Side-chain substitutions in a nanobody designed against SprT

The target is the bacterial protein SprT, modelled with this sequence: MSATPAQLVALLQQRVEACFVQAEARLGRTFPRPRIYCNMRGRAAGSARLQTWELRFNPALYQANQQAFLDEVVPHEVAHLLVHALWGEHSGEGRGKNRVLPHGKQWQSVMREVFGLEPRTTHSFDLAVLAQRTVPYRCHCQQHQLSIRRHNKVVRGEARYHCRRCKQPLERERPEPEPEQ

The starting nanobody, numbered sequentially along its chain, is: QVQLVESGGALVQPGGSLRLSCAASGFTSDDYLARWYRQAPGKEREWVAAIGAGGGYKTYEDSVKGRFTISRDDARNTVYLQMNSLKPEDTAVYYCAALELKEDPETGRDKFYSHWGQGTQVTVSS

In silico complex, binder last:
Amino acid sequence: MSATPAQLVALLQQRVEACFVQAEARLGRTFPRPRIYCNMRGRAAGSARLQTWELRFNPALYQANQQAFLDEVVPHEVAHLLVHALWGEHSGEGRGKNRVLPHGKQWQSVMREVFGLEPRTTHSFDLAVLAQRTVPYRCHCQQHQLSIRRHNKVVRGEARYHCRRCKQPLERERPEPEPEQ
Amino acid sequence: QVQLVESGGALVQPGGSLRLSCAASGFTSDDYLARWYRQAPGKEREWVAAIGAGGGYKTYEDSVKGRFTISRDDARNTVYLQMNSLKPEDTAVYYCAALELKEDPETGRDKFYSHWGQGTQVTVSS
Repeated sequence: MSATPAQLVALLQQRVEACFVQAEARLGRTFPRPRIYCNMRGRAAGSARLQTWELRFNPALYQANQQAFLDEVVPHEVAHLLVHALWGEHSGEGRGKNRVLPHGKQWQSVMREVFGLEPRTTHSFDLAVLAQRTVPYRCHCQQHQLSIRRHNKVVRGEARYHCRRCKQPLERERPEPEPEQ
Repeated sequence: QVQLVESGGALVQPGGSLRLSCAASGFTSDDYLARWYRQAPGKEREWVAAIGAGGGYKTYEDSVKGRFTISRDDARNTVYLQMNSLKPEDTAVYYCAALELKEDPETGRDKFYSHWGQGTQVTVSS
């Protein structure tokens, strides 16, 4: 039984809250809670927006990998917010410009010491994401996301898909930029 | 060896001000996170304020926002808590704490190390 979009958002919210409770217990202070959006597109599973204190998650990738997403993606992104609150990207005027790197020692230490997770940034997560990745296509009226299976059928000449709204054939868009580090 | 020594606690009247100091020594870098906690009689210790490495990012517990200011002087390895508009409910032992990010020599991985001062008494009473 698949979770509905509302159920998916509720589970993300619950997991984010659990991560913050764990962080507050381990670090001995409180943290504000972020706004959570489940509307990302493209190849990335999630994103932390430090300046606005937001978390964003990719619903297509989440739906296809629910438990791995909750276990790994959520604490990964919460850790970025925690690092920002603890060290800041732009703290201290008149001090050197060497700042906290996104997946540097601070982030890695939060992953290990707060969440008990080995800090992995790309390889193991890319394999899970690749299993659920989509390929952007478009018609005259809107962008579409085809599954890898459907995309491969198009590439092999075995299928052609059309937009339900405008009835035009879907065509491959340029490849997406690489994910943020 | 890391040491944190608080000073500046006193008896003051409501509405008064105090400045607490925390002299830090034994750190190998200024890459530590400084915090103030307090513990009132019969209550659990609670955090009050935190300041990031390099002095920029400051956060406060809601009940002290606008009244307390945390700061640090890394040249002197000292952390301060300026407390204004003091209230009787601010009466507590105030602790300086530091969270140091340092390499564990056994594993080669960075870990958090917690360090605490002995505390300084602040009493707000008429």

All structures and binding effects described here are computed predictions, and none has been measured.

The first round makes D110S in the binder's CDR3, where the aspartate rests against target K105 and forms a backbone hydrogen bond to target S109. Predicted binding resembles that of the parent, the best design so far, which is kept. Serine gives up the K105 contact but retains the hydrogen bond, suggesting that the side chain contributes little.

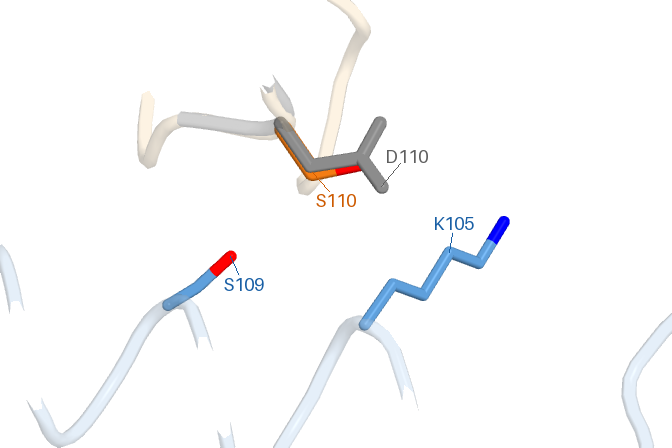
D110S beside target K105 and S109, with the old side chain in gray, the new one in orange and target residues in blue. Each close-up shows one of several predicted models, with close polar atoms joined by dashes; only those that persist from model to model count as bonds in the text.

Round two makes G52S in CDR2, at a glycine that only grazes target L86. Modelled target engagement improves greatly, and the variant becomes the parent. Serine packs against target W87, while binder F112 gains contact with target L27 and binder T59 loses its packing on target R29. A small side chain probably fills space beside the tryptophan without crowding the loop.

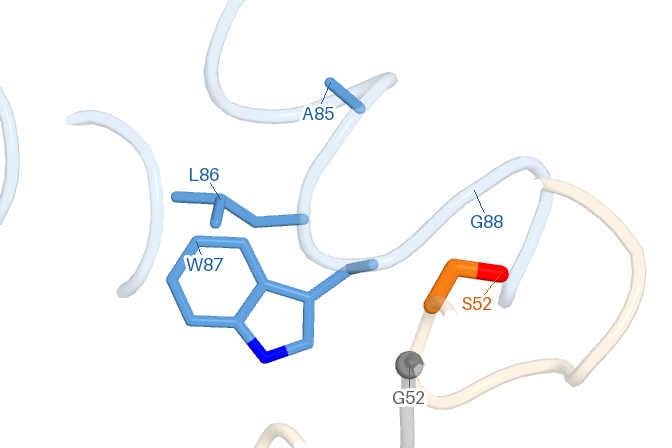
G52S with target A85, L86, W87 and G88.

Round three makes D30L in CDR1, where the aspartate lightly touches target K97 and N98. The mutation produces weaker predicted binding and is set aside. Leucine merely brushes target R95, and binder D31 loses a hydrogen bond to target Q106. This polar, basic patch may suit a carboxylate better than a hydrocarbon with little to pack against.

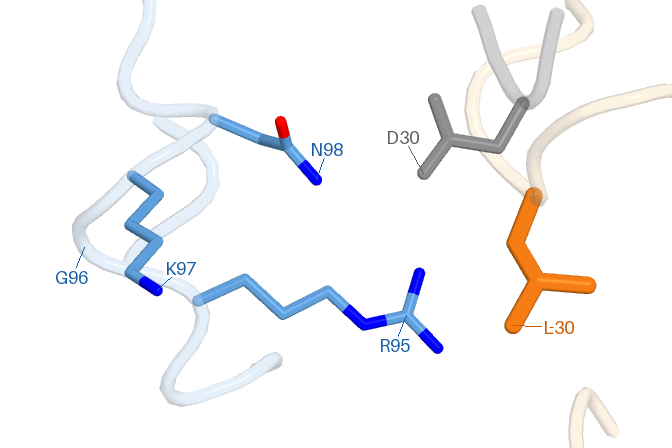
D30L with target R95, G96, K97 and N98.

Round four makes Y57F, removing the hydroxyl from a CDR2 ring that lies against target H84 and A85. In silico this looks like an upgrade, and it is carried forward with S52. Phenylalanine keeps both contacts and adds target P32 and W53. Binder T59 also reaches target P32, although binder R35 comes close to the like charge of target R29. The less polar ring appears to settle more fully into a largely nonpolar patch.

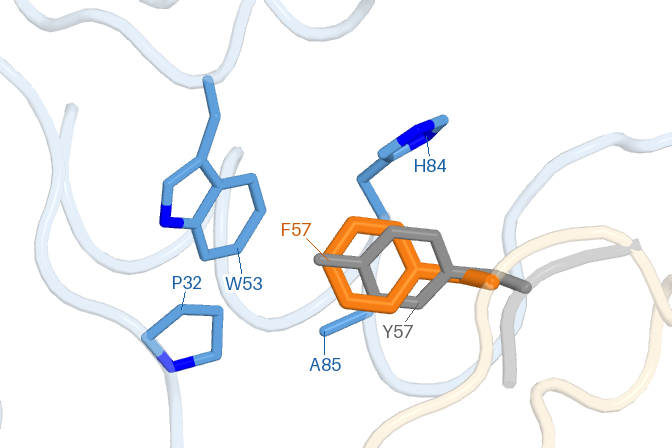
Y57F with target P32, W53, H84 and A85.

Round five makes D31L in CDR1. This aspartate forms a salt bridge with target K105 in the starting design, but in the parent it only skims target W87 and N98. With D31L in place, predicted binding falls sharply, and the parent stands. Leucine packs on both W87 and N98, binder D110 gains a backbone hydrogen bond to target S109, and binder R35 is no longer close to target R29. These seemingly favorable changes do not explain the loss.

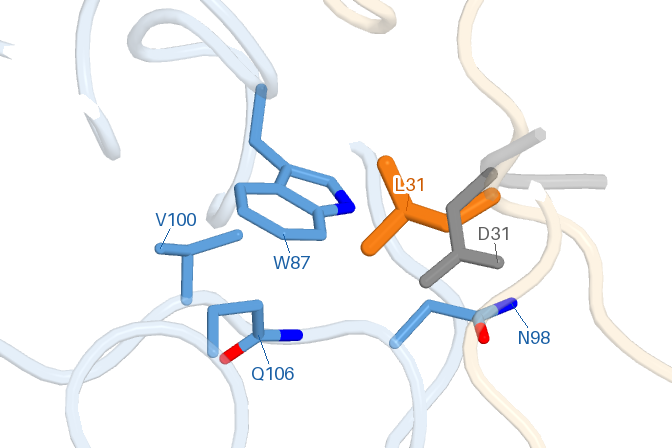
D31L with target W87, N98, V100 and Q106.

Round six makes F112L in CDR3, where the ring contacts target L27, W87, S109 and E113. The variant's computed binding is close to the parent's, so phenylalanine stays. Leucine packs only on target W87 and makes a backbone hydrogen bond to target E113, while binder T59 and L101 lose target P32 and S109, respectively. A smaller hydrophobic residue may suffice if it still reaches the tryptophan.

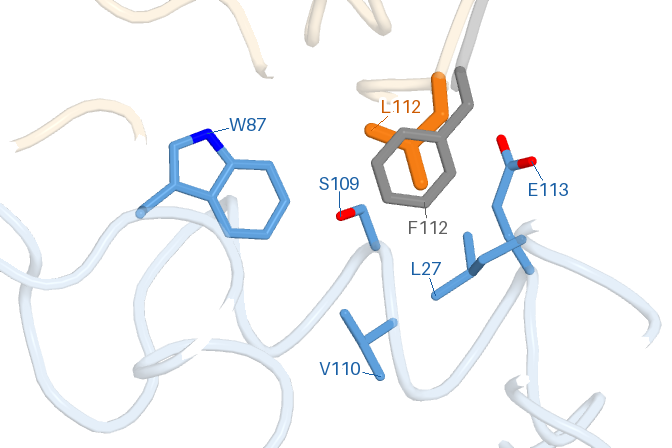
F112L with target L27, W87, S109, V110 and E113.

Round seven makes L33P in CDR1, at a leucine lying against target L86 and W87. The predicted effect is improved engagement, and P33 joins S52 and F57 in the parent. Proline keeps both contacts. Elsewhere, binder S52 gains target L86, binder L99 gains target W87, and binder D110 makes its backbone hydrogen bond to target S109. Binder L101 loses target S109, and binder R35 no longer has its like-charge approach to target R29. The compact, rigid ring may let neighboring residues close around the two hydrophobic target side chains.

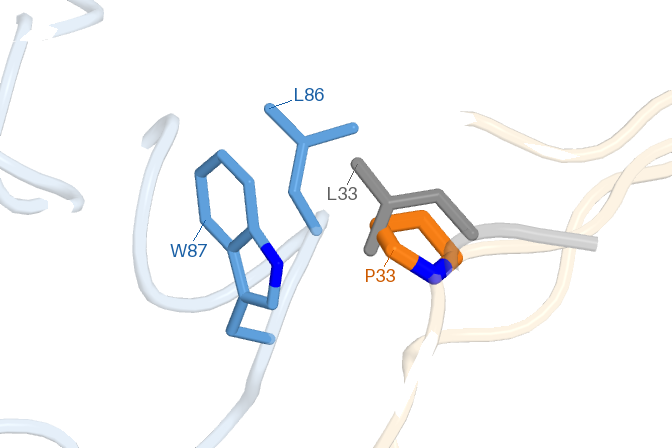
L33P with target L86 and W87.

Round eight makes P33I, replacing the proline that now sits on target L86 and W87. The result is weaker modelled binding, and proline is retained. Isoleucine touches the same pair, and binder L101 recovers target S109, but binder S52, L99 and F112 lose target L86, W87 and V110, respectively. As with leucine, a bulkier side chain here seems to hold its neighbors away from the target.

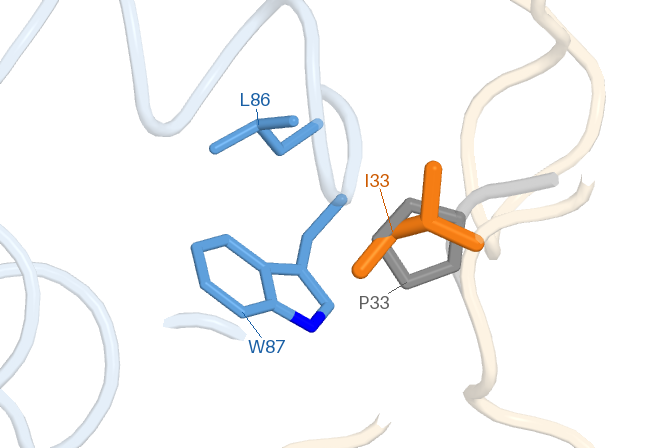
P33I with target L86 and W87.

Round nine makes S52V, at the serine nestled against target L86 and W87. By computation this is a large downgrade, and it is discarded. Valine keeps those contacts and adds target G88, yet two backbone-to-backbone hydrogen bonds disappear, from binder A53 to target L86 and from binder G54 to target W87. Binder A53 also stops packing on that tryptophan. The branched side chain probably wedges the two backbones apart, at a cost that extra packing cannot repay.

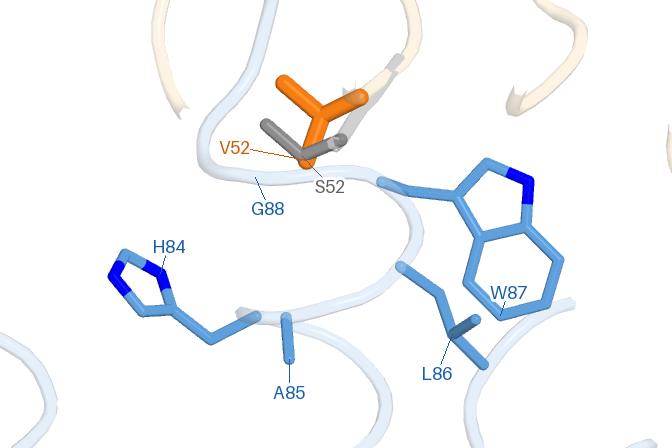
S52V with target H84, A85, L86, W87 and G88.

Round ten makes D110G, at the aspartate that contacts target K105 and bonds through its backbone to target S109. With glycine in place, expected binding stays level and the parent is unchanged. Glycine has only marginal contact with target K105, S109 and E113, while binder D31 gains packing and a hydrogen bond with target N98. Either that gain compensates, or the contacts at position 110 matter little.

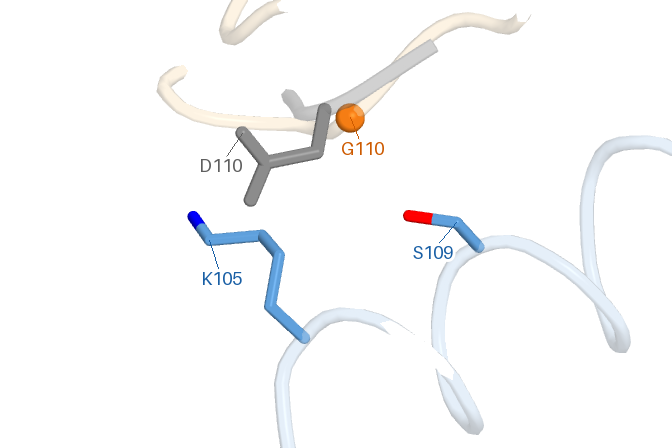
D110G with target K105 and S109.

Round eleven makes D31I, at an aspartate that now just brushes target W87. Predicted binding by the variant matches that of the parent, which is kept. Isoleucine makes only a glancing contact with target S91, so the charge seems dispensable in this setting. The contacts leave the contrast with D31L unexplained, and both side-chain shape and the parent's residue 33 differ between the two rounds.

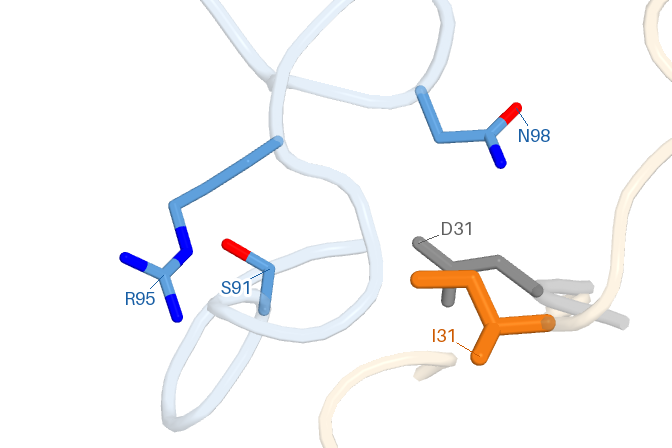
D31I with target S91, R95 and N98.

Round twelve makes S52Y, placing an aromatic ring where serine meets target L86 and W87. Computed engagement is greatly reduced, and serine stays. The variant cannot be placed reliably on the target, so its contacts are unknown. Tyrosine is plausibly too large for a site where the backbones approach so closely, even though it retains a hydroxyl.

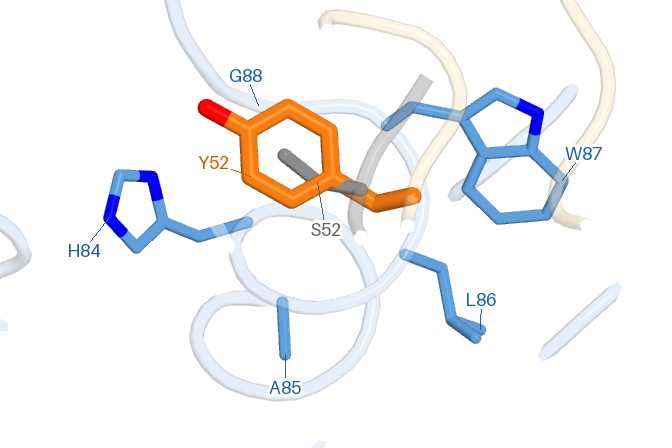
S52Y with target H84, A85, L86, W87 and G88.

Round thirteen makes S52W at the same serine, again beside target L86 and W87. This produces far weaker predicted binding and is not adopted. The model gives no trustworthy arrangement of the complex. Taken with valine and tyrosine, the result suggests a tight size limit, with room for serine and little more.

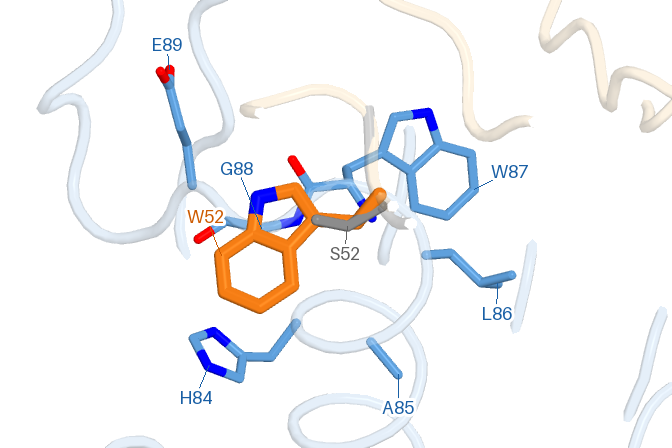
S52W with target residues H84 through E89.

Round fourteen makes F112M, at a ring that now contacts target R26, L27, W87, S109, V110 and E113. In silico the exchange looks neutral, and phenylalanine is kept. Methionine retains all but R26 and V110 and adds a backbone hydrogen bond to target E113, while binder G54 and D110 lose their backbone bonds to target W87 and S109. As with leucine, hydrophobic bulk appears to serve without an aromatic ring.

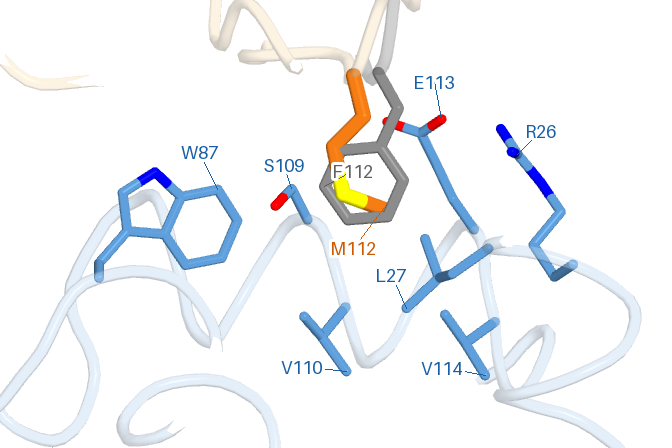
F112M with target R26, L27, W87, S109, V110, E113 and V114.

Round fifteen makes D110R, reversing the charge of the residue that lies on target K105 and hydrogen bonds to target S109. With arginine in place, modelled binding holds steady, and the parent stands. Arginine preserves both contacts despite bringing a positive charge near the lysine. Together with serine and glycine, it implies that neither charge nor size matters much here.

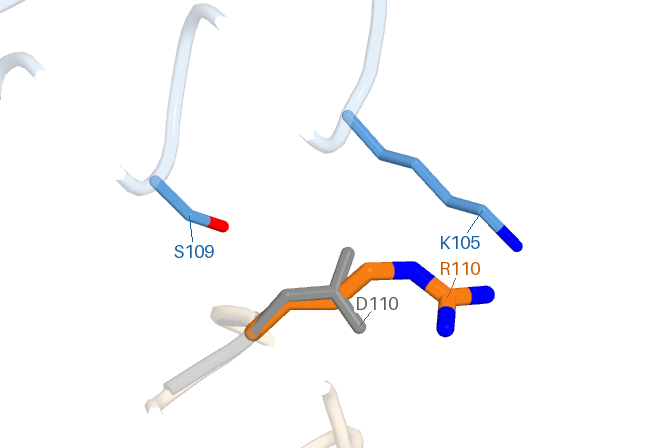
D110R with target K105 and S109.

Round sixteen makes G54R in CDR2, where glycine shares a backbone-to-backbone hydrogen bond with target W87. The variant's predicted binding resembles the parent's, and glycine remains. Arginine keeps that bond, lies along target G88, E89 and H90, and hydrogen bonds to the E89 backbone, while binder S52 loses target L86. That loss, or the cost of ordering a long, flexible side chain, may cancel the added contacts.

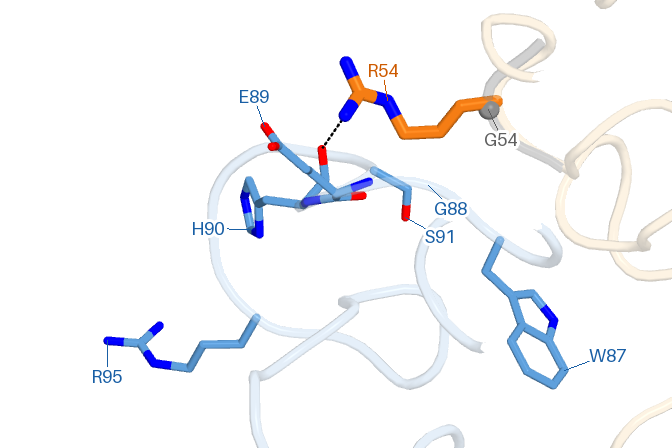
G54R with target W87, G88, E89, H90, S91 and R95.

Round seventeen makes S29T in CDR1, at a serine that scarcely reaches target N98. Predicted engagement is comparable to the parent's, and the mutation is not taken up. Threonine touches that asparagine just as lightly, and binder S52 loses its packing on target L86. The position is probably too peripheral for an added methyl group to matter.

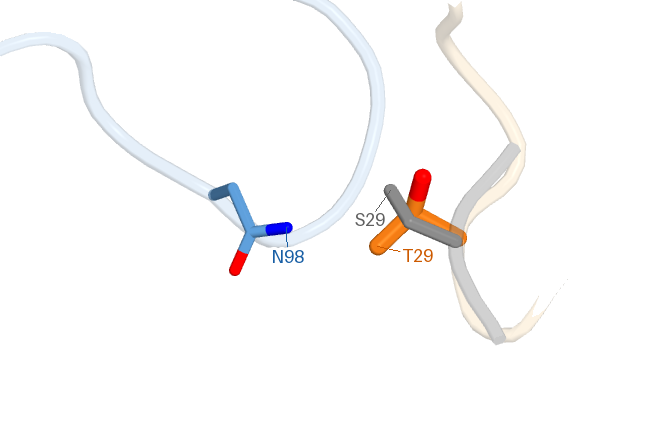
S29T with target N98.

The best design overall is the parent from round seven, which carries L33P, G52S and Y57F. It is predicted to bind far better than the starting nanobody, and its interface is modelled with confidence.

Its sequence is: QVQLVESGGALVQPGGSLRLSCAASGFTSDDYPARWYRQAPGKEREWVAAISAGGGFKTYEDSVKGRFTISRDDARNTVYLQMNSLKPEDTAVYYCAALELKEDPETGRDKFYSHWGQGTQVTVSS

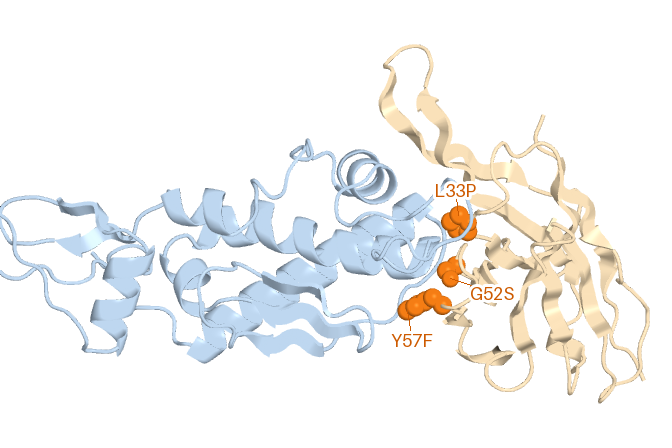
The final complex, with the target in pale blue, the binder in pale orange and the side chains introduced by L33P, G52S and Y57F as orange spheres.

The predictions favor a binder that closes tightly around target L86 and W87, with binder P33, S52, A53, L99, L101 and F112 all packing on the tryptophan. Position 33 does best with compact proline. Position 52 does best with serine, which adds packing while leaving the backbones of binder A53 and G54 able to bond to the target. At position 57, phenylalanine is preferred to tyrosine against target P32, W53, H84 and A85, and position 112 accepts hydrophobic phenylalanine, leucine or methionine about equally. Binder R35, Y37, W47, A50 and T59 engage the target stretch from L27 to T30, and binder R109 forms a salt bridge with target E118, although no round tests these residues.

The predictions most clearly disfavor branched or large side chains at binder position 52. They also disfavor leucine or isoleucine at 33 and leucine at 30 or 31, although isoleucine at 31 is tolerated in the P33 background. The substitutions tried at 29, 54 and 110 make little difference. Overall, the models favor side chains that fit closely without displacing their neighbors, and extra contacts alone do not ensure better predicted binding.